# Residue changes at a minibinder interface with a Venturia UBC domain protein

The target was a UBC core domain-containing protein from Venturia, and the sequence used may represent only one domain of it.

Target sequence: MTDPFTAINKEVRTFQIAPPQHISAHPISLYTNPYLWTATITGPPNSPYAGGKFNLTLRLPEDYPTSAPDIRFETKIYHPNVNARGEVGMGTRMGLLTSFEVSKVLMVVYEVLIMPEVEDAVEKGVAEVYEEDLAEFEKVAGLWTRRFAMG

Starting minibinder, 92 residues: MSRRERRRRRRARAAMYRVLRQVFMLLLIEGIPEEVRGAFERLLERNRSEFDDEDVEEARELFEQALELYYEYYESGDDEDLERLYAFLRRR

Co-folded model of the target and the binder:
């Protein structure tokens, strides 16, 4: 099996050399705890999150990249798949991955921001607004982006 | 068309786009285009209870449309082409 520390260092190099578009990430302190990461996702263009900067924390498991990291939004966001504690519901999409490198996992998060996964929603009230009144959803999501994600 | 039939068609169409979003997320993240058609057929079959035969036919037509948008992006590398694919996939 691939050694987790070797896999972690590969991803550190990935984010240094060829990061996914709109995403940055690095260990908070590589030498003291390489399993604890901070990431930033820039809100997708053509979404109510556009122009927003969303900070996340990832806690990598001991068997990285075999199991998925724990992921938490630190920036408040109005989204069906993110609750008030910053926890993310996206198990259906994550279940399709063959391995859980930080770059892949964050790309799933980015795509969930563009295309919510209602079956995995952790905020049912927000999911109802998203499904029943898209204009209201986008208005509130944009207001939260301006309030909480722009500085 | 009855109220029940309209509701069923909305559910089926939503499921079609859900399958497409899963397939094209995989393609964009894992980058295995030669396997995308097989992945689509497996996910379509996993969700088979959501679809009558006409729904399956429509889902395949939508898949071909999304695939065409993907290849336009693949060839150009332009963000505008990727945005067109995302706009297609966000439909309900």
């Amino acid at each position: 099996m691939t050694d987790p520390f070797t896999a972690i260092n590969k991803e550190v190099r990935t984010f240094q050399i060829a990061p996914p578009q709109h995403i940055s990430a690095h260990p908070i302190s590589l030498y003291t705890n390489p399993y604890l990461w901070t990431a930033t996702i820039t809100g997708p263009p053509n979404s109510p999150y556009a122009g927003g900067k969303f900070n996340l924390t990832l806690r990598l498991p001991e068997d990285y990249p075999t199991s998925a990291p724990d992921i938490r939004f630190e920036t408040k966001i109005y989204h069906p798949n993110v609750n008030a504690r910053g926890e993310v519901g996206m198990g259906t999409r994550m279940g399709l991955l063959t391995s859980f490198e930080v770059s892949k996992v964050l790309m799933v998060v980015y795509e969930v921001l563009i295309m919510p996964e209602v079956e995995d929603a952790v905020e049912k009230g927000v999911a109802e607004v998203y499904e029943e009144d898209l204009a209201e959803f986008e208005k509130v999501a944009g207001l939260w982006t301006r309030r909480f994600a722009m500085g | 068309m009855s109220r029940r039939e309209r509701r069923r068609r909305r559910r089926a169409r939503a499921a079609m786009y859900r399958v497409l979003r899963q397939v094209f997320m995989l393609l964009l993240i894992e980058g295995i285009p030669e396997e995308v058609r097989g992945a689509f057929e497996r996910l379509l079959e996993r969700n088979r209870s959501e679809f009558d035969d006409e729904d399956v036919e429509e889902a395949r037509e939508l898949f071909e449309q999304a695939l065409e948008l993907y290849y336009e992006y693949y060839e150009s590398g332009d963000d505008e082409d990727l945005e067109r694919l995302y706009a297609f996939l966000r439909r309900r």

The site combined a hydrophobic surface (target L96, M107, V108, I114 and M115) with charged residues (R93, K104, E111, E117 and E119). The binder met it through helix 1, helix 4 and the C-terminal residue. Every structure and binding outcome described here was computed, not measured.

## 1. E30F+R92K

Binder E30, in helix 1, formed a salt bridge with target K104. The terminal R92 lay against target Y130 and hydrogen-bonded to the backbone of Y130 and E131. The calculation strongly disfavored this candidate relative to the starting design. No reliable binding pose emerged, possibly because two polar anchors were disturbed at once.

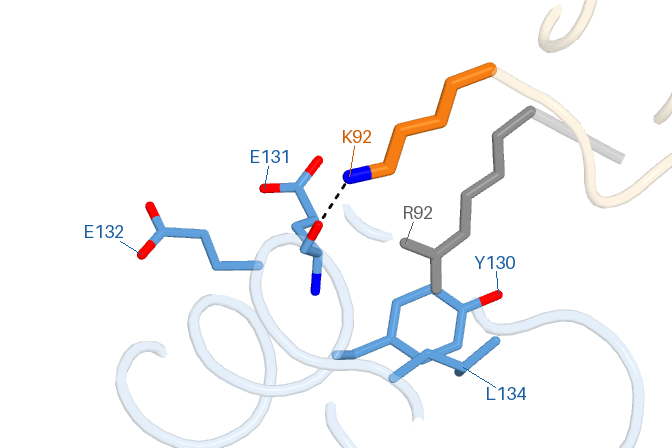
R92K is shown near target Y130, E131 and L134, with the old side chain gray, the new one orange and target residues blue. The close-ups each come from a single predicted structure, whose polar contacts are dashed; a bond that most other predictions lack is treated as absent in the text.

## 2. L26Q+D79W

Binder L26, in helix 1, rested on target L96, while D79, in helix 4, hydrogen-bonded to target Q21. The pair was disfavored by a wide margin. Q26 stayed against L96 and bonded to its backbone, and W79 lay on target Q21, H22 and Y110. Elsewhere, binder R18 lost its salt bridge with target E119. That loss, or the burial of a polar amide, may have outweighed the added contacts.

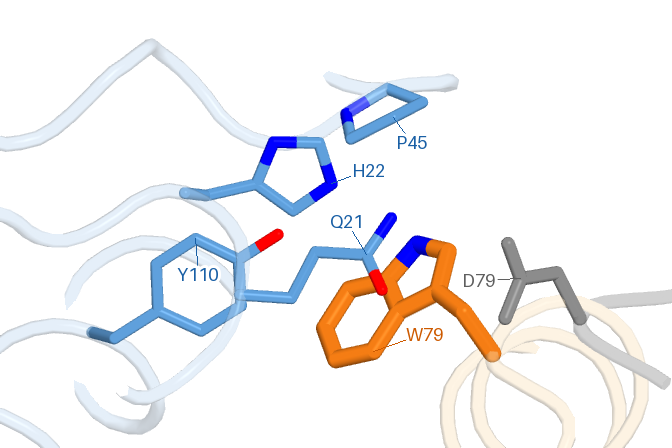
D79W is shown with target Q21, H22, P45 and Y110.

## 3. I29V

In helix 1, binder I29 packed against target K104, M107 and V108. The calculation disfavored the change. V29 kept K104 and M107, but both it and binder M25 lost contact with V108. One fewer methyl group probably left this patch less well filled in this sequence context.

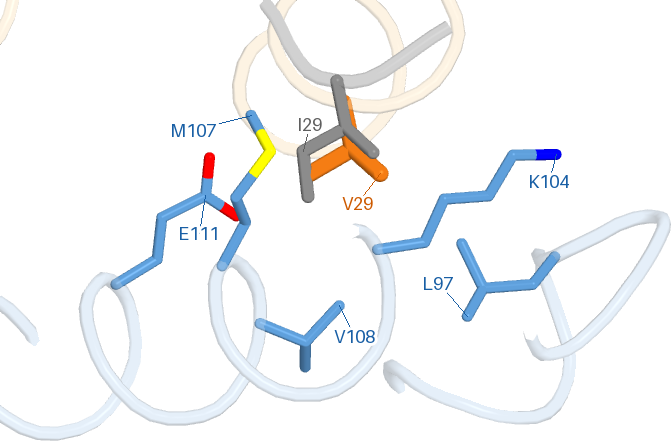
I29V is shown among target K104, M107 and V108.

## 4. L43Q+E83K

Binder L43, in helix 2, only grazed target L96, and E83, in helix 4, hydrogen-bonded to target N46. This candidate was strongly disfavored. Q43 settled against L96, whereas K83 hardly reached N46. The lost hydrogen bond and a polar group beside a leucine were both plausible costs, but they could not be separated.

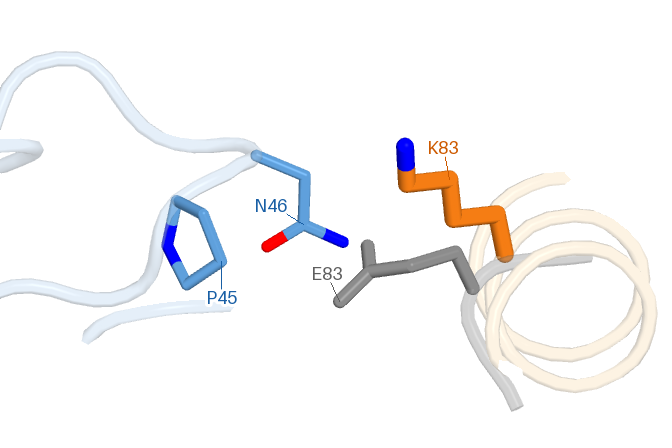
E83K is shown beside target P45 and N46.

## 5. Y86L+L89H

Both changes lay in binder helix 4, where Y86 covered target I114 and M115 and L89 also touched M115. The calculation heavily disfavored the combination, and the binder could not be placed with confidence. Removing an aromatic ring while introducing a more polar histidine may have disrupted the hydrophobic packing around M115.

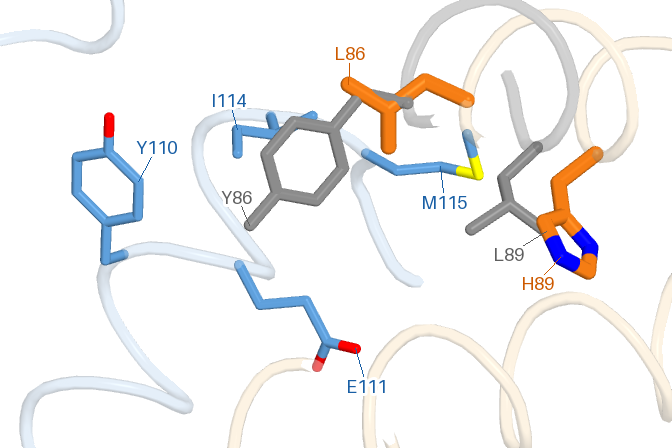
Y86L+L89H is shown with target Y110, E111, I114 and M115.

## 6. R92K

This candidate changed only the binder's terminal arginine, which bonded to the backbone of target Y130 and E131. It was disfavored. K92 made only marginal contact with either residue. Lysine preserved the charge, so the result suggested a need for arginine's flat guanidinium group, which can donate hydrogen bonds to neighboring carbonyls.

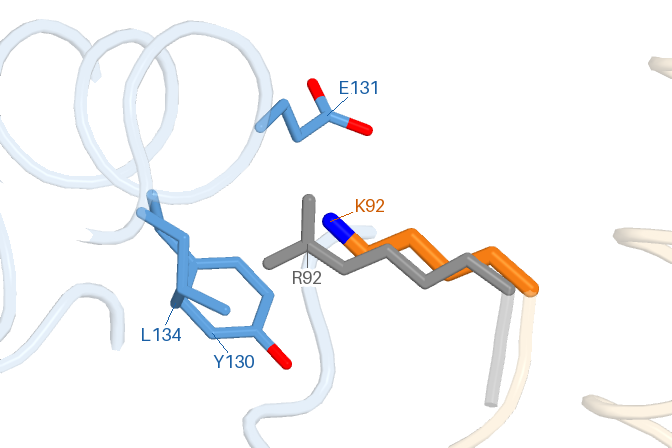
R92K is shown with target Y130, E131 and L134.

## 7. Q22A+E83K

Binder Q22, in helix 1, lay against target L96, and E83 bonded to target N46. Together the changes were strongly disfavored. A22 scarcely reached L96, K83 touched N46 without a hydrogen bond, and binder R92 lost its bond to the target E131 backbone. Reduced packing and lost hydrogen bonds may both have contributed.

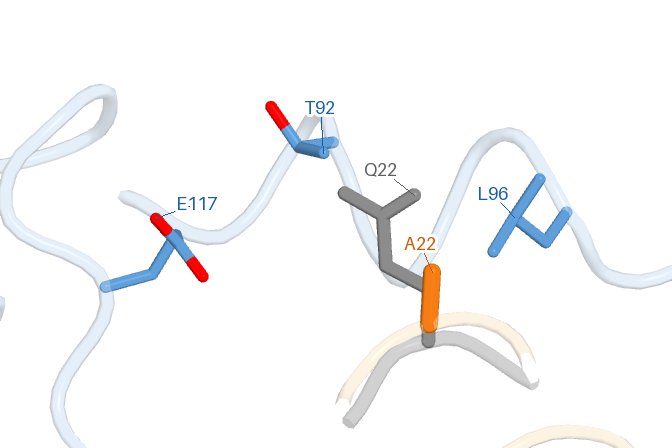
Q22A is shown near target T92, L96 and E117.

## 8. R18Y+R90L

Binder R18, in helix 1, touched target E117 and formed a salt bridge with E119. R90, in helix 4, lay across target I114 and M115. The calculation disfavored this pair by a large margin. Y18 touched E119 without pairing charges, and L90 retained only M115. New hydrogen bonds from binder Q22 to target R93 and E117 apparently did not compensate.

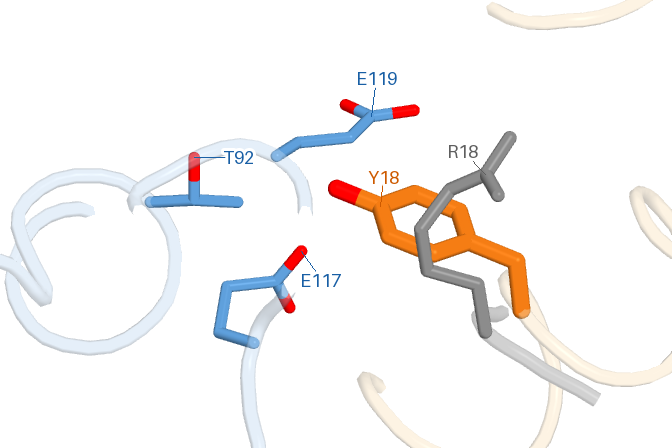
R18Y is shown with target T92, E117 and E119.

## 9. E83V

Binder E83, the hydrogen-bond partner of target N46, was now changed alone. Valine was disfavored. Its short, nonpolar side chain only brushed N46. Both earlier lysine candidates had also lost this hydrogen bond, which suggested that it was useful in the starting design.

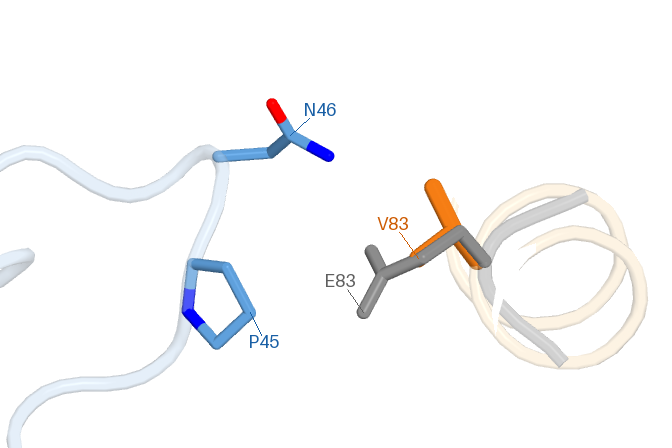
E83V is shown next to target P45 and N46.

## 10. R46A

Binder R46, in helix 2, made only glancing contact with target L96. The calculation neither favored nor disfavored alanine, and the change was not kept. A46 had no persistent target contact, consistent with a position that contributed little to the interface.

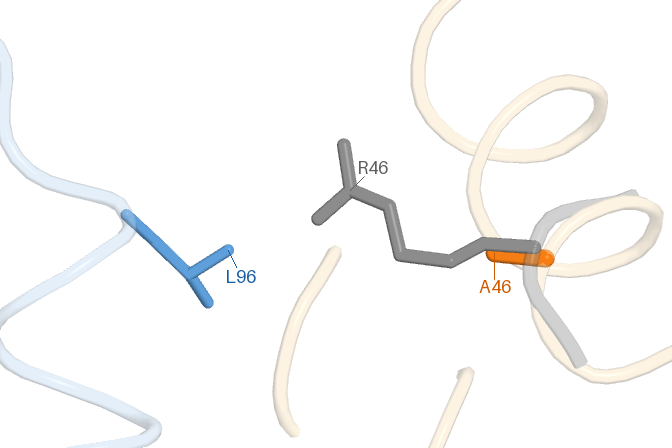
R46A is shown with target L96.

## 11. L28W

In helix 1, binder L28 sat just within reach of target M107 and E111. The calculation was essentially indifferent to tryptophan, so leucine was retained. W28 remained equally peripheral, which probably explained why its bulk added nothing. Elsewhere, binder R21 gained a salt bridge with target E117, while binder R90 lost contact with target I114.

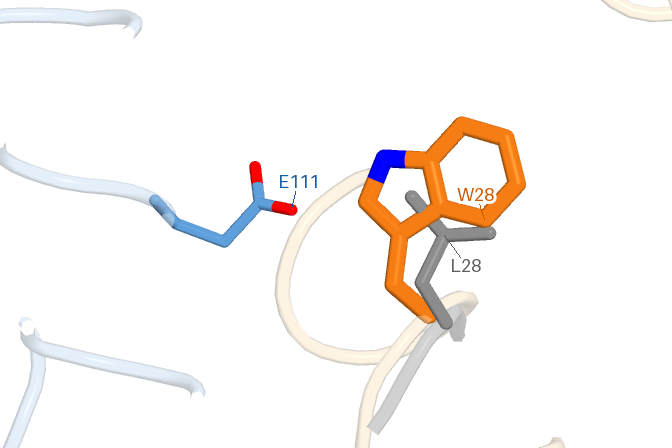
L28W is shown near target E111.

## 12. R92V

Valine replaced the binder's terminal arginine, which had engaged target Y130 and E131. This candidate was strongly disfavored. V92 made no lasting contact with the target. The penalty exceeded that for lysine, plausibly because valine gave up length and charge as well as the guanidinium hydrogen bonds.

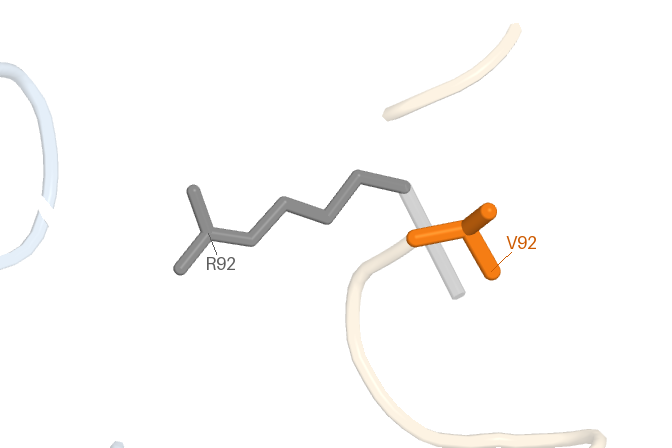
R92V is shown with the old binder superimposed on the new pose and no target residue close enough to be drawn.

## 13. E30M

Binder E30 both packed against target K104 and paired with its charge. The calculation strongly disfavored methionine. M30 kept the packing but could not form the salt bridge, and binder M25 lost contact with target V108. Negative charge therefore appeared to matter more here than contact alone.

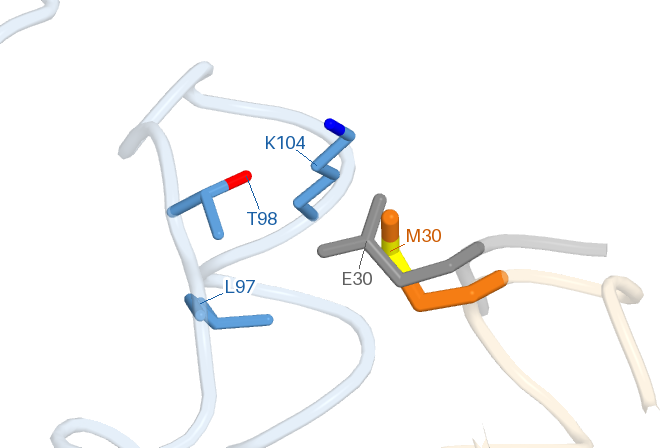
E30M is shown with target L97, T98 and K104.

## 14. N47R

Binder N47, in helix 2, had no stable contact with the target. Arginine was favored by the calculation, and this candidate replaced the starting sequence as the best design so far. R47 formed a salt bridge with target E119, already a partner of binder R18. The long, positive side chain probably helped by reaching the acidic loop without displacing existing contacts.

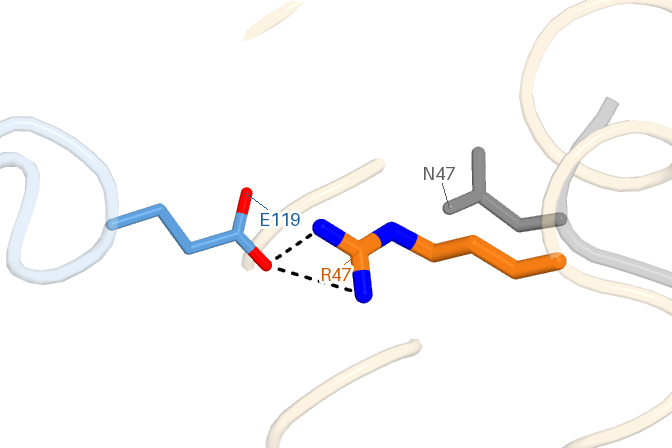
N47R is shown with target E119.

## 15. Q22N+I29V

Two helix 1 side chains were shortened in the best design so far, which carried N47R. Binder Q22 had rested on target L96, and I29 on target K104, M107 and V108. The calculation favored the pair, and both changes were kept.

N22 hydrogen-bonded to target R93, and V29 retained all of isoleucine's partners, including V108. Binder L43, E83 and Y86 gained packing against target L96, N46 and E111, respectively, while binder M25, D79 and R90 lost their respective interactions with target L96, Q21 and M115. These scattered shifts suggested that the binder had settled slightly differently, in a way that accommodated valine. I29V alone had been disfavored, but that candidate lacked R47 and Q22N was never tried alone, so neither change could be credited separately.

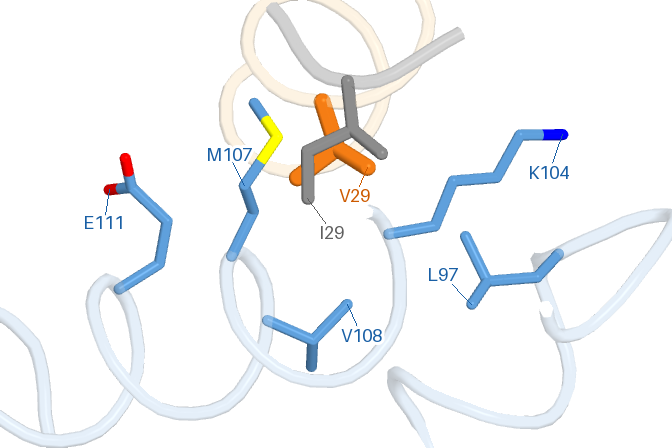
I29V is shown with target L97, K104, M107, V108 and E111.

## The best design and what the predictions favor

The best design overall was Q22N+I29V+N47R. It was favored over the starting design, and its interface was predicted with confidence.

Final sequence: MSRRERRRRRRARAAMYRVLRNVFMLLLVEGIPEEVRGAFERLLERRRSEFDDEDVEEARELFEQALELYYEYYESGDDEDLERLYAFLRRR

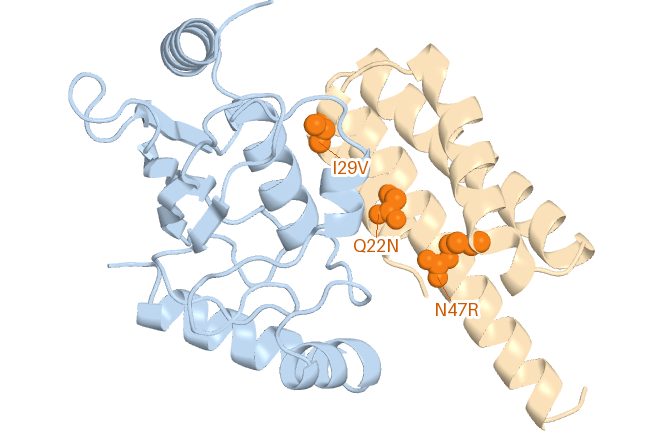
The whole final complex is shown with the target pale blue, the binder pale orange and side chains that differ from the start as orange spheres.

For this target, the predictions favor a hydrophobic center surrounded by well-matched polar side chains. In the modelled center, binder M25, L26 and V29 cover target L96, M107 and V108, while the aromatic Y86 and aliphatic L89 cover I114 and M115. The preferred size at position 29 depends on context, as valine was favored only alongside N22 and R47.

Around this center, single changes support an acidic residue at binder position 30 facing target K104, and arginine at 47 joining R18 at target E119. They also support arginine at 92 for the backbone of target Y130 and E131. Glutamate is preferred to valine at 83, beside target N46, although the final model shows packing there without the hydrogen bond. A short amide at 22 can bond to target R93.

The predictions argue against removing the charge at binder position 30 or replacing R92, even with lysine. Paired changes suggest, less directly, avoiding polar residues at 26, 43 and 89, lysine at 83, and the loss of Y86, R18 or R90. Adding bulk at the peripheral position 28 or trimming position 46 offers no predicted gain.